# Tuning a minibinder for an iron-only hydrogenase system regulator

The target is an iron-only hydrogenase system regulator from Thermococci, or possibly one domain of it. The binding site combines a helix, a neighboring strand and the loop between them.

Target sequence: MKIIELDIKLPYNKRGKVLNELCNRVKGKIKDIHFLPPTTMGISEIRMEVEVDNTQKLIADLKKIIKDGKISFKVLTEA

The 76-residue minibinder lays a short strand alongside the target's strand and rests its third helix against the target's helix.

Starting binder: SISKEEGAIRRFSAREDREGRLSPSDKDLVRFALRQARAHPSGRINLRPLSPAQRQRAIKIFSGVVEFLRREEFAQ

A model of the two together, with the target as the first chain:
Amino acid sequence: MKIIELDIKLPYNKRGKVLNELCNRVKGKIKDIHFLPPTTMGISEIRMEVEVDNTQKLIADLKKIIKDGKISFKVLTEA
Amino acid sequence: SISKEEGAIRRFSAREDREGRLSPSDKDLVRFALRQARAHPSGRINLRPLSPAQRQRAIKIFSGVVEFLRREEFAQ
């Protein structure tokens, strides 16, 4: 089990859908959410700390939801 | 004095309360969210003080707030 920093860049109109889908998959393991200011290009950024068992599966699931966005992550619990 | 996020939380929760969709525990989570918005005007929400069940519910509420704000901004 790891805590990761998940960074999602997506069209502004998709934020609610992505939060809802993420909540369904990881439930109460989201520790922190940062709604970063949107750009003038209509792209929003959400940064979250998430406790995850299978990072690869979570990222794959989110990529199916976020067709026109970018997902990146880094592991926070590894020294 | 009032961030965009704090304002959205207040307006959304007032509507949901009028419509009967906020339980007493939901209202506690709304108050928590308002405290977070005031403490972190940058838009950061620390969920660590909440139980896992509370976090799950809070994020669902936040999803609604985010969608509500999007609709207000789009309806120019």

All structures and outcomes here are computed, not measured. Each trial alters the best design so far, called the template, and is compared with it.

## 1. What does Leu47Arg do beside the binder's strand?

Leu47, in a binder loop, packs against the target's Ile30, Lys31 and Ile33 and shares a backbone hydrogen bond with Lys31. The substitution ranks far worse, and the variant has no reliable pose. A charged side chain probably fits poorly between two isoleucines and beside a lysine.

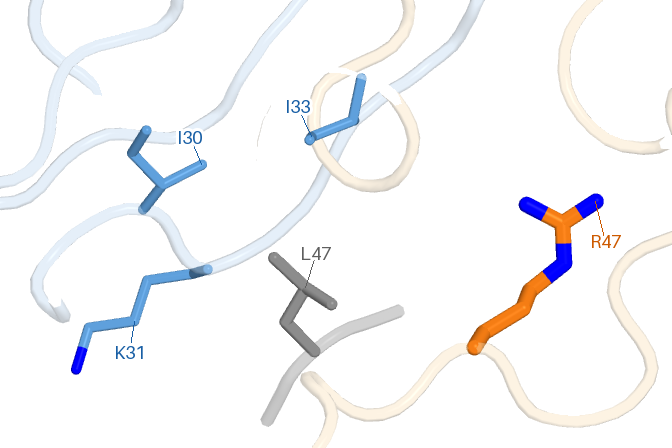
Leu47Arg overlaid on the template's pose, with the old side chain gray, the new one orange, and target residues Ile30, Lys31 and Ile33 blue. Only one of the repeated predictions is pictured each time, with dashes for its possible hydrogen bonds; some don't hold up in repeat predictions, and the text doesn't count them.

## 2. How do Pro52Gln and Arg70Leu fare together?

In the binder's third helix, Pro52 grazes target Gly28, while Arg70 rests on target Asn13. The pair is predicted to be damaging. The binder's placement becomes uncertain, and neither substitution can be blamed alone.

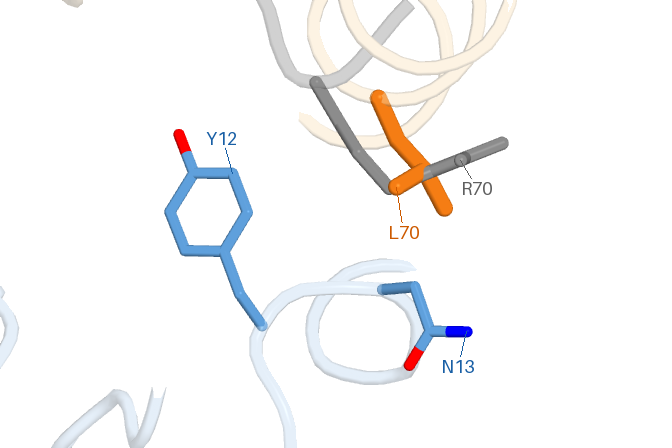
Arg70Leu beside the target's Tyr12 and Asn13.

## 3. What happens with Ile59Thr?

Ile59, also in the third helix, contacts the target's Cys23 and Ile30. With threonine, the modelled interface improves greatly, and this variant becomes the template. Thr59 keeps only the Cys23 contact, while binder Glu67 gains packing on target Gly16 and binder Glu73 loses its packing on target Tyr12. The smaller side chain may let the helix settle differently, though the contacts do not explain so large a gain.

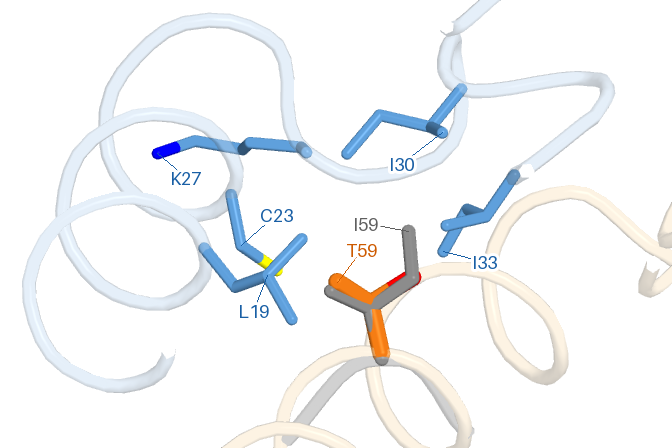
Ile59Thr among target residues Leu19, Cys23, Lys27, Ile30 and Ile33.

## 4. What does Glu73Phe change?

Near the binder's C-terminus, Glu73 hydrogen-bonds to target Tyr12. The phenylalanine variant is predicted to bind far worse. No dependable arrangement emerges, perhaps because a wholly nonpolar ring suits this end of the interface poorly.

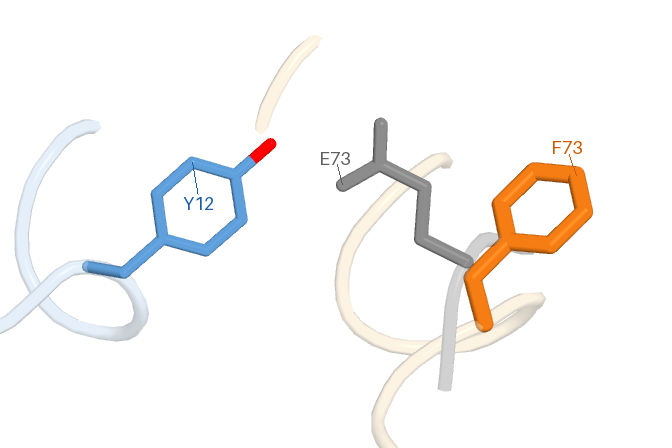
Glu73Phe overlaid on the template's pose, next to target Tyr12.

## 5. How does the interface respond to Lys60Ser?

From the third helix, Lys60 hydrogen-bonds to the target's Asn20 and Asn24 and lies against its Cys23. Serine is predicted to be severely damaging, leaving the binding geometry unresolved. It is probably too short to bridge the asparagines or replace lysine's packing.

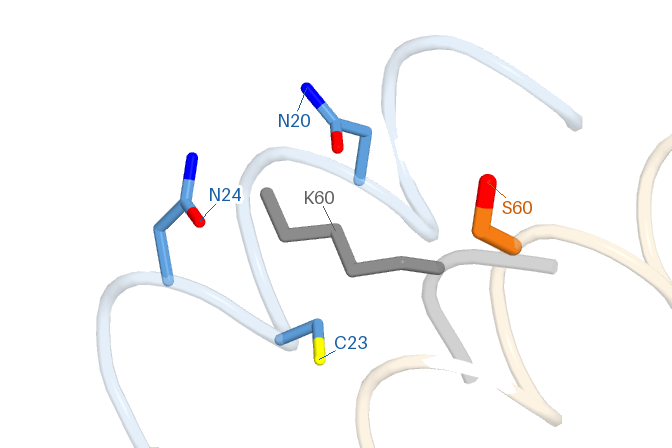
Lys60Ser facing the target's Asn20, Cys23 and Asn24.

## 6. What is the effect of Arg70Met?

Binder Arg70, which leans on target Asn13, now changes alone. The modelled interface deteriorates sharply. Met70 still touches Asn13, and binder Glu67 adds a hydrogen bond to the backbone of target Lys17, so the contacts do not account for the drop. Arginine's charge or polarity may matter, which would also fit the earlier result involving leucine.

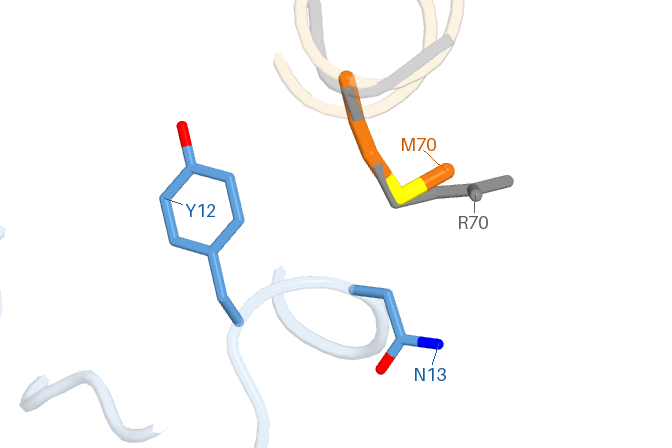
Arg70Met with target residues Tyr12 and Asn13.

## 7. Where does Ser63Thr rank?

Midway along the third helix, Ser63 hydrogen-bonds to the backbone of target Gly16. Threonine ranks far below the template, and the binder cannot be placed with confidence. The hydroxyl remains, so the likely problem is the added methyl group, branching out where the helices come close.

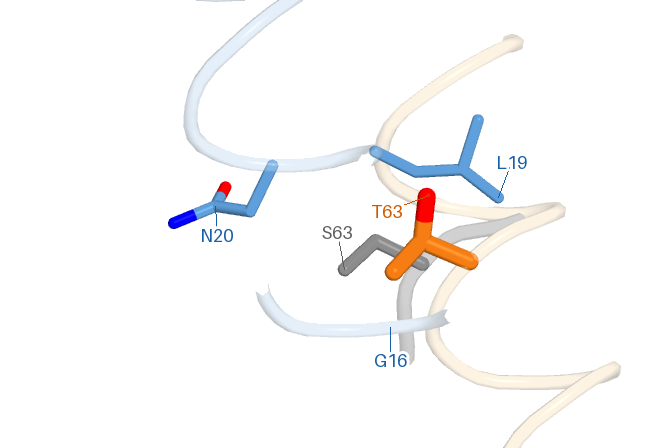
Ser63Thr opposite the target's Gly16, Leu19 and Asn20.

## 8. What follows from Arg55Thr?

Early in the third helix, Arg55 hydrogen-bonds to the backbone of target Gly28 and packs against both that glycine and the like-charged target Lys31. Predicted binding is much worse with threonine. Thr55 touches target Gly28 and Ile30 but lacks the hydrogen bond, and binder Glu67 leaves target Gly16. Reaching the loop's backbone seems to matter more than relieving charge repulsion.

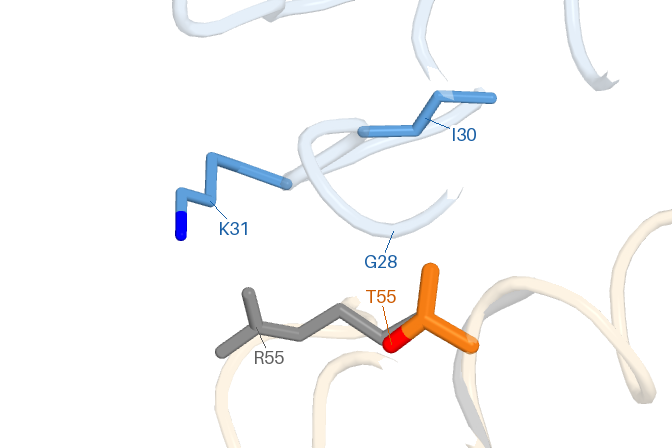
Arg55Thr near target residues Gly28, Ile30 and Lys31.

## 9. How does Leu69Gln compare?

Late in the third helix, Leu69 only brushes the target's Tyr12 and Arg15. Glutamine is predicted to be advantageous and is carried forward. Gln69 hydrogen-bonds to Arg15, and binder Glu73 packs against Tyr12 again, although binder Ile45 and Glu67 lose packing contacts. An amide plausibly suits the charged neighbor better than leucine does.

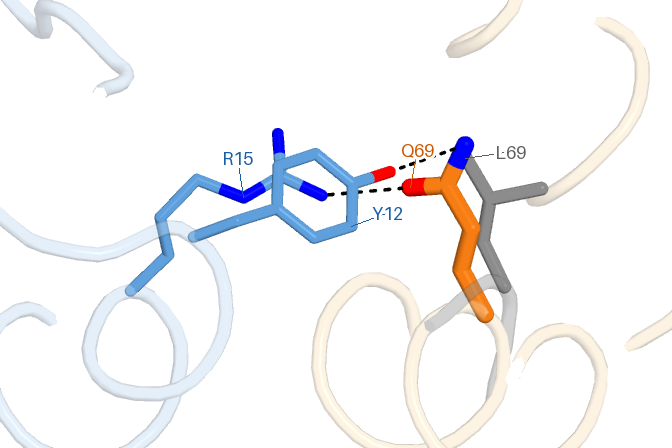
Leu69Gln alongside the target's Tyr12 and Arg15.

## 10. What do Gln69His and Glu73Met do as a pair?

Binder Gln69 bonds to target Arg15, while binder Glu73 both bonds to and rests on target Tyr12. Together, the substitutions rank worse. His69 hardly reaches Arg15, Met73 has no stable target contact, and binder Ser63 loses its bond to target Gly16. The missing hydrogen bonds are a likely cause, but the two substitutions' effects cannot be separated.

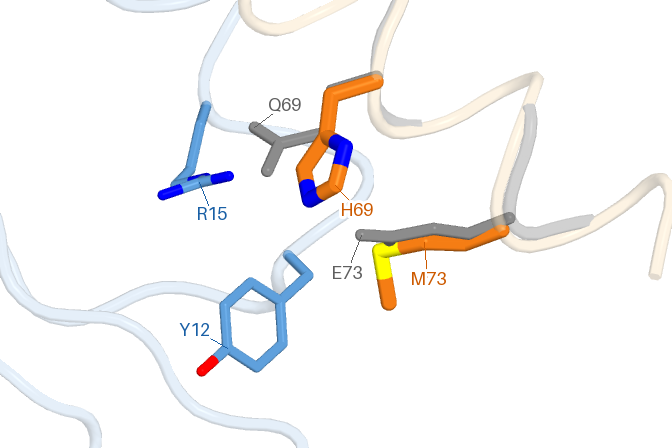
Gln69His and Glu73Met with target Tyr12 and Arg15.

## 11. What difference does Val66Leu make?

Val66 in the third helix touches the target's Arg15 and Phe35. The modelled interface improves, so leucine joins the template. Leu66 keeps both contacts and adds target Gly16. Binder Thr59 and Ser63 now meet target Leu19, while some contacts disappear, including Ser63's hydrogen bond. Leucine's extra reach probably fills the space between the target's helix and strand more fully.

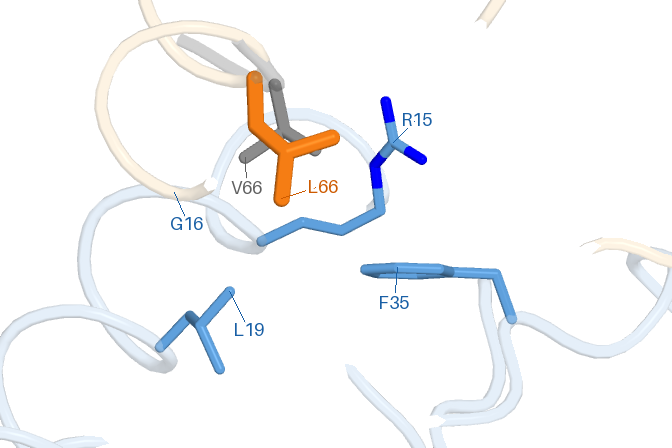
Val66Leu amid target residues Arg15, Gly16, Leu19 and Phe35.

## 12. How do Arg44Gln and Gln69Met play out?

Arg44, on the binder's strand, packs against the target's Asp32 and His34 and forms a salt bridge with Asp32. Binder Gln69 hydrogen-bonds to target Arg15. The pair is predicted to be tolerated, ranking about level, and the template stays unchanged. Gln44 keeps the packing and hydrogen-bonds to Asp32, while Met69 only skims target Tyr12 and Arg15. Neither the salt bridge nor the Arg15 bond appears essential here, though opposing effects could cancel.

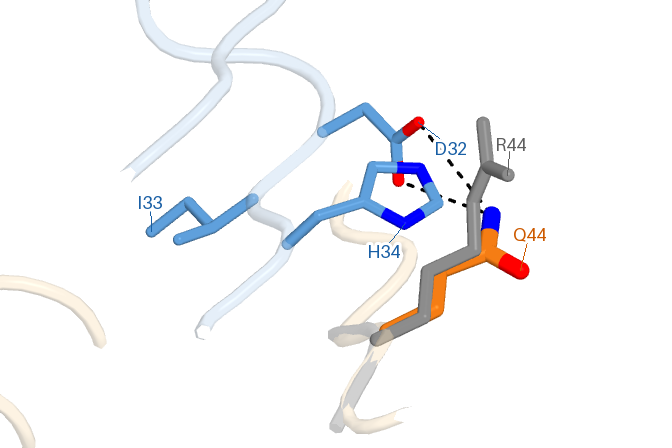
Arg44Gln across from the target's Asp32, Ile33 and His34.

## 13. What comes of Leu66Trp?

Binder Leu66 sits against the target's Arg15, Gly16 and Phe35. Tryptophan is predicted to be highly damaging. It keeps those contacts and adds target Leu19 and Ile46, but the strand pairing shifts: binder Ser42 and Gly43 lose their hydrogen bonds to target His34 and Phe35, which bond to binder Asn46 and Ile45 instead. The bulky ring may force the binder out of its earlier alignment.

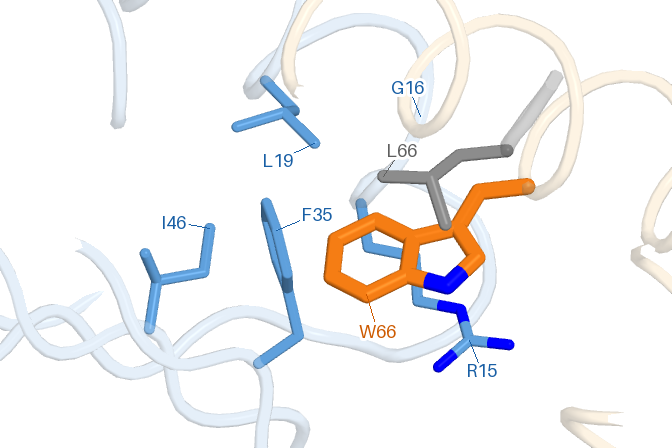
Leu66Trp with target residues Arg15, Gly16, Leu19, Phe35 and Ile46.

## 14. What happens when Glu5Leu accompanies Phe62Leu?

Glu5, in the binder's first helix, has no lasting target contact, and Phe62, in its third, just grazes target Leu19. This variant is predicted to bind better and becomes the template. Leu5 packs against target Phe35, while Leu62 lightly touches target Leu19 and Ile33. Binder Arg48 gains packing on target Asp32, and binder Ser42 loses its bond to target His34. A better nonpolar fit may be responsible, but neither substitution is tested alone.

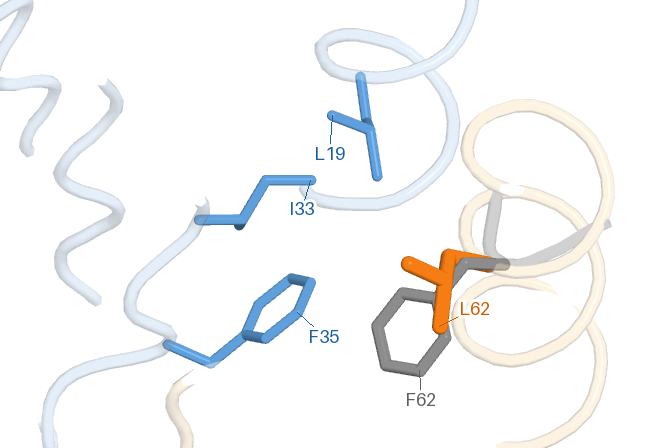
Phe62Leu near the target's Leu19, Ile33 and Phe35.

## 15. How does Glu73Tyr fare?

Binder Glu73 meets target Tyr12 through both a hydrogen bond and packing. Tyrosine ranks about the same, so glutamate stays. Tyr73 retains only the packing. Its hydroxyl may make it more comfortable here than phenylalanine, although that comparison spans different templates.

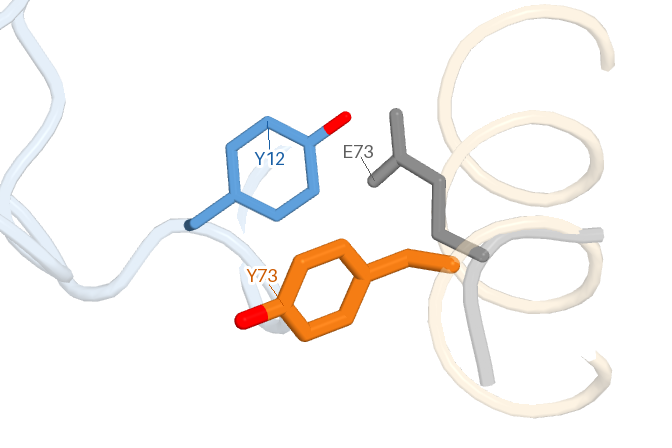
Glu73Tyr next to target Tyr12.

## 16. What does Ile45Tyr do on the binder's strand?

Ile45 shares a backbone hydrogen bond with target Ile33 and contacts target Phe35. The modelled interface holds about steady, and the template keeps isoleucine. Tyr45 preserves both interactions, while binder Ser42 regains its bond to target His34 and binder Leu47 and Arg48 lose some packing. The backbone bond is probably indifferent to this swap, and either side chain can lie against Phe35.

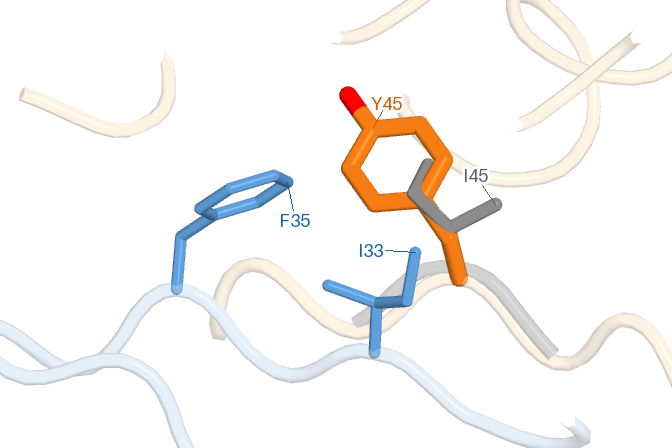
Ile45Tyr beside the target's Ile33 and Phe35.

## The final design

The best design overall comes from trial 14 and ranks far better than the start, with a confidently predicted interface. It carries Glu5Leu, Ile59Thr, Phe62Leu, Val66Leu and Leu69Gln.

Final binder: SISKLEGAIRRFSAREDREGRLSPSDKDLVRFALRQARAHPSGRINLRPLSPAQRQRATKILSGVLEFQRREEFAQ

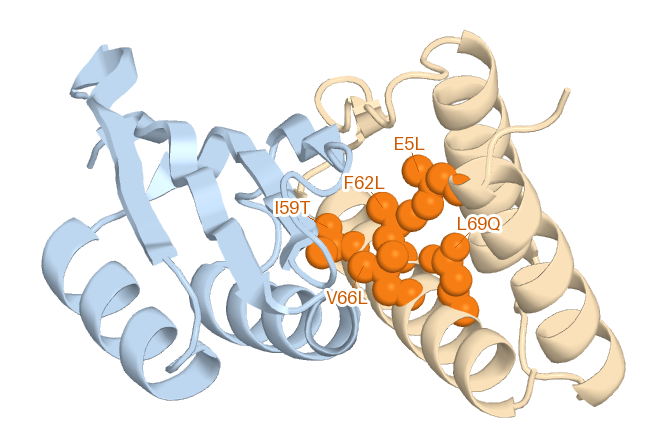
The final complex, with the target pale blue, the binder pale orange, and side chains that differ from the start as orange spheres.

## What this target wants from a binder

Along the target's strand, the predictions favor backbone pairing from binder Gly43, Ile45 and Leu47, with a nonpolar side chain at 47. Binder Arg44 and Arg48 complement the target's acidic residues, though glutamine at 44 is tolerated in a paired substitution. Position 45 accepts isoleucine or tyrosine.

In the binder's third helix, they favor compact residues in the middle, threonine at 59 and serine at 63, followed by a medium-sized leucine at 66. Long, positively charged side chains are preferred at 55, 60 and 70. Glutamine outranks leucine at 69, and 73 accepts glutamate or tyrosine. Leucines at binder positions 5 and 62 are favored as a pair.

The predictions argue against arginine at 47, short side chains at 55 or 60, branching at 63, nonpolar replacements at 70 and phenylalanine at 73. They also disfavor tryptophan at 66, where extra contacts come with a disturbed strand pairing.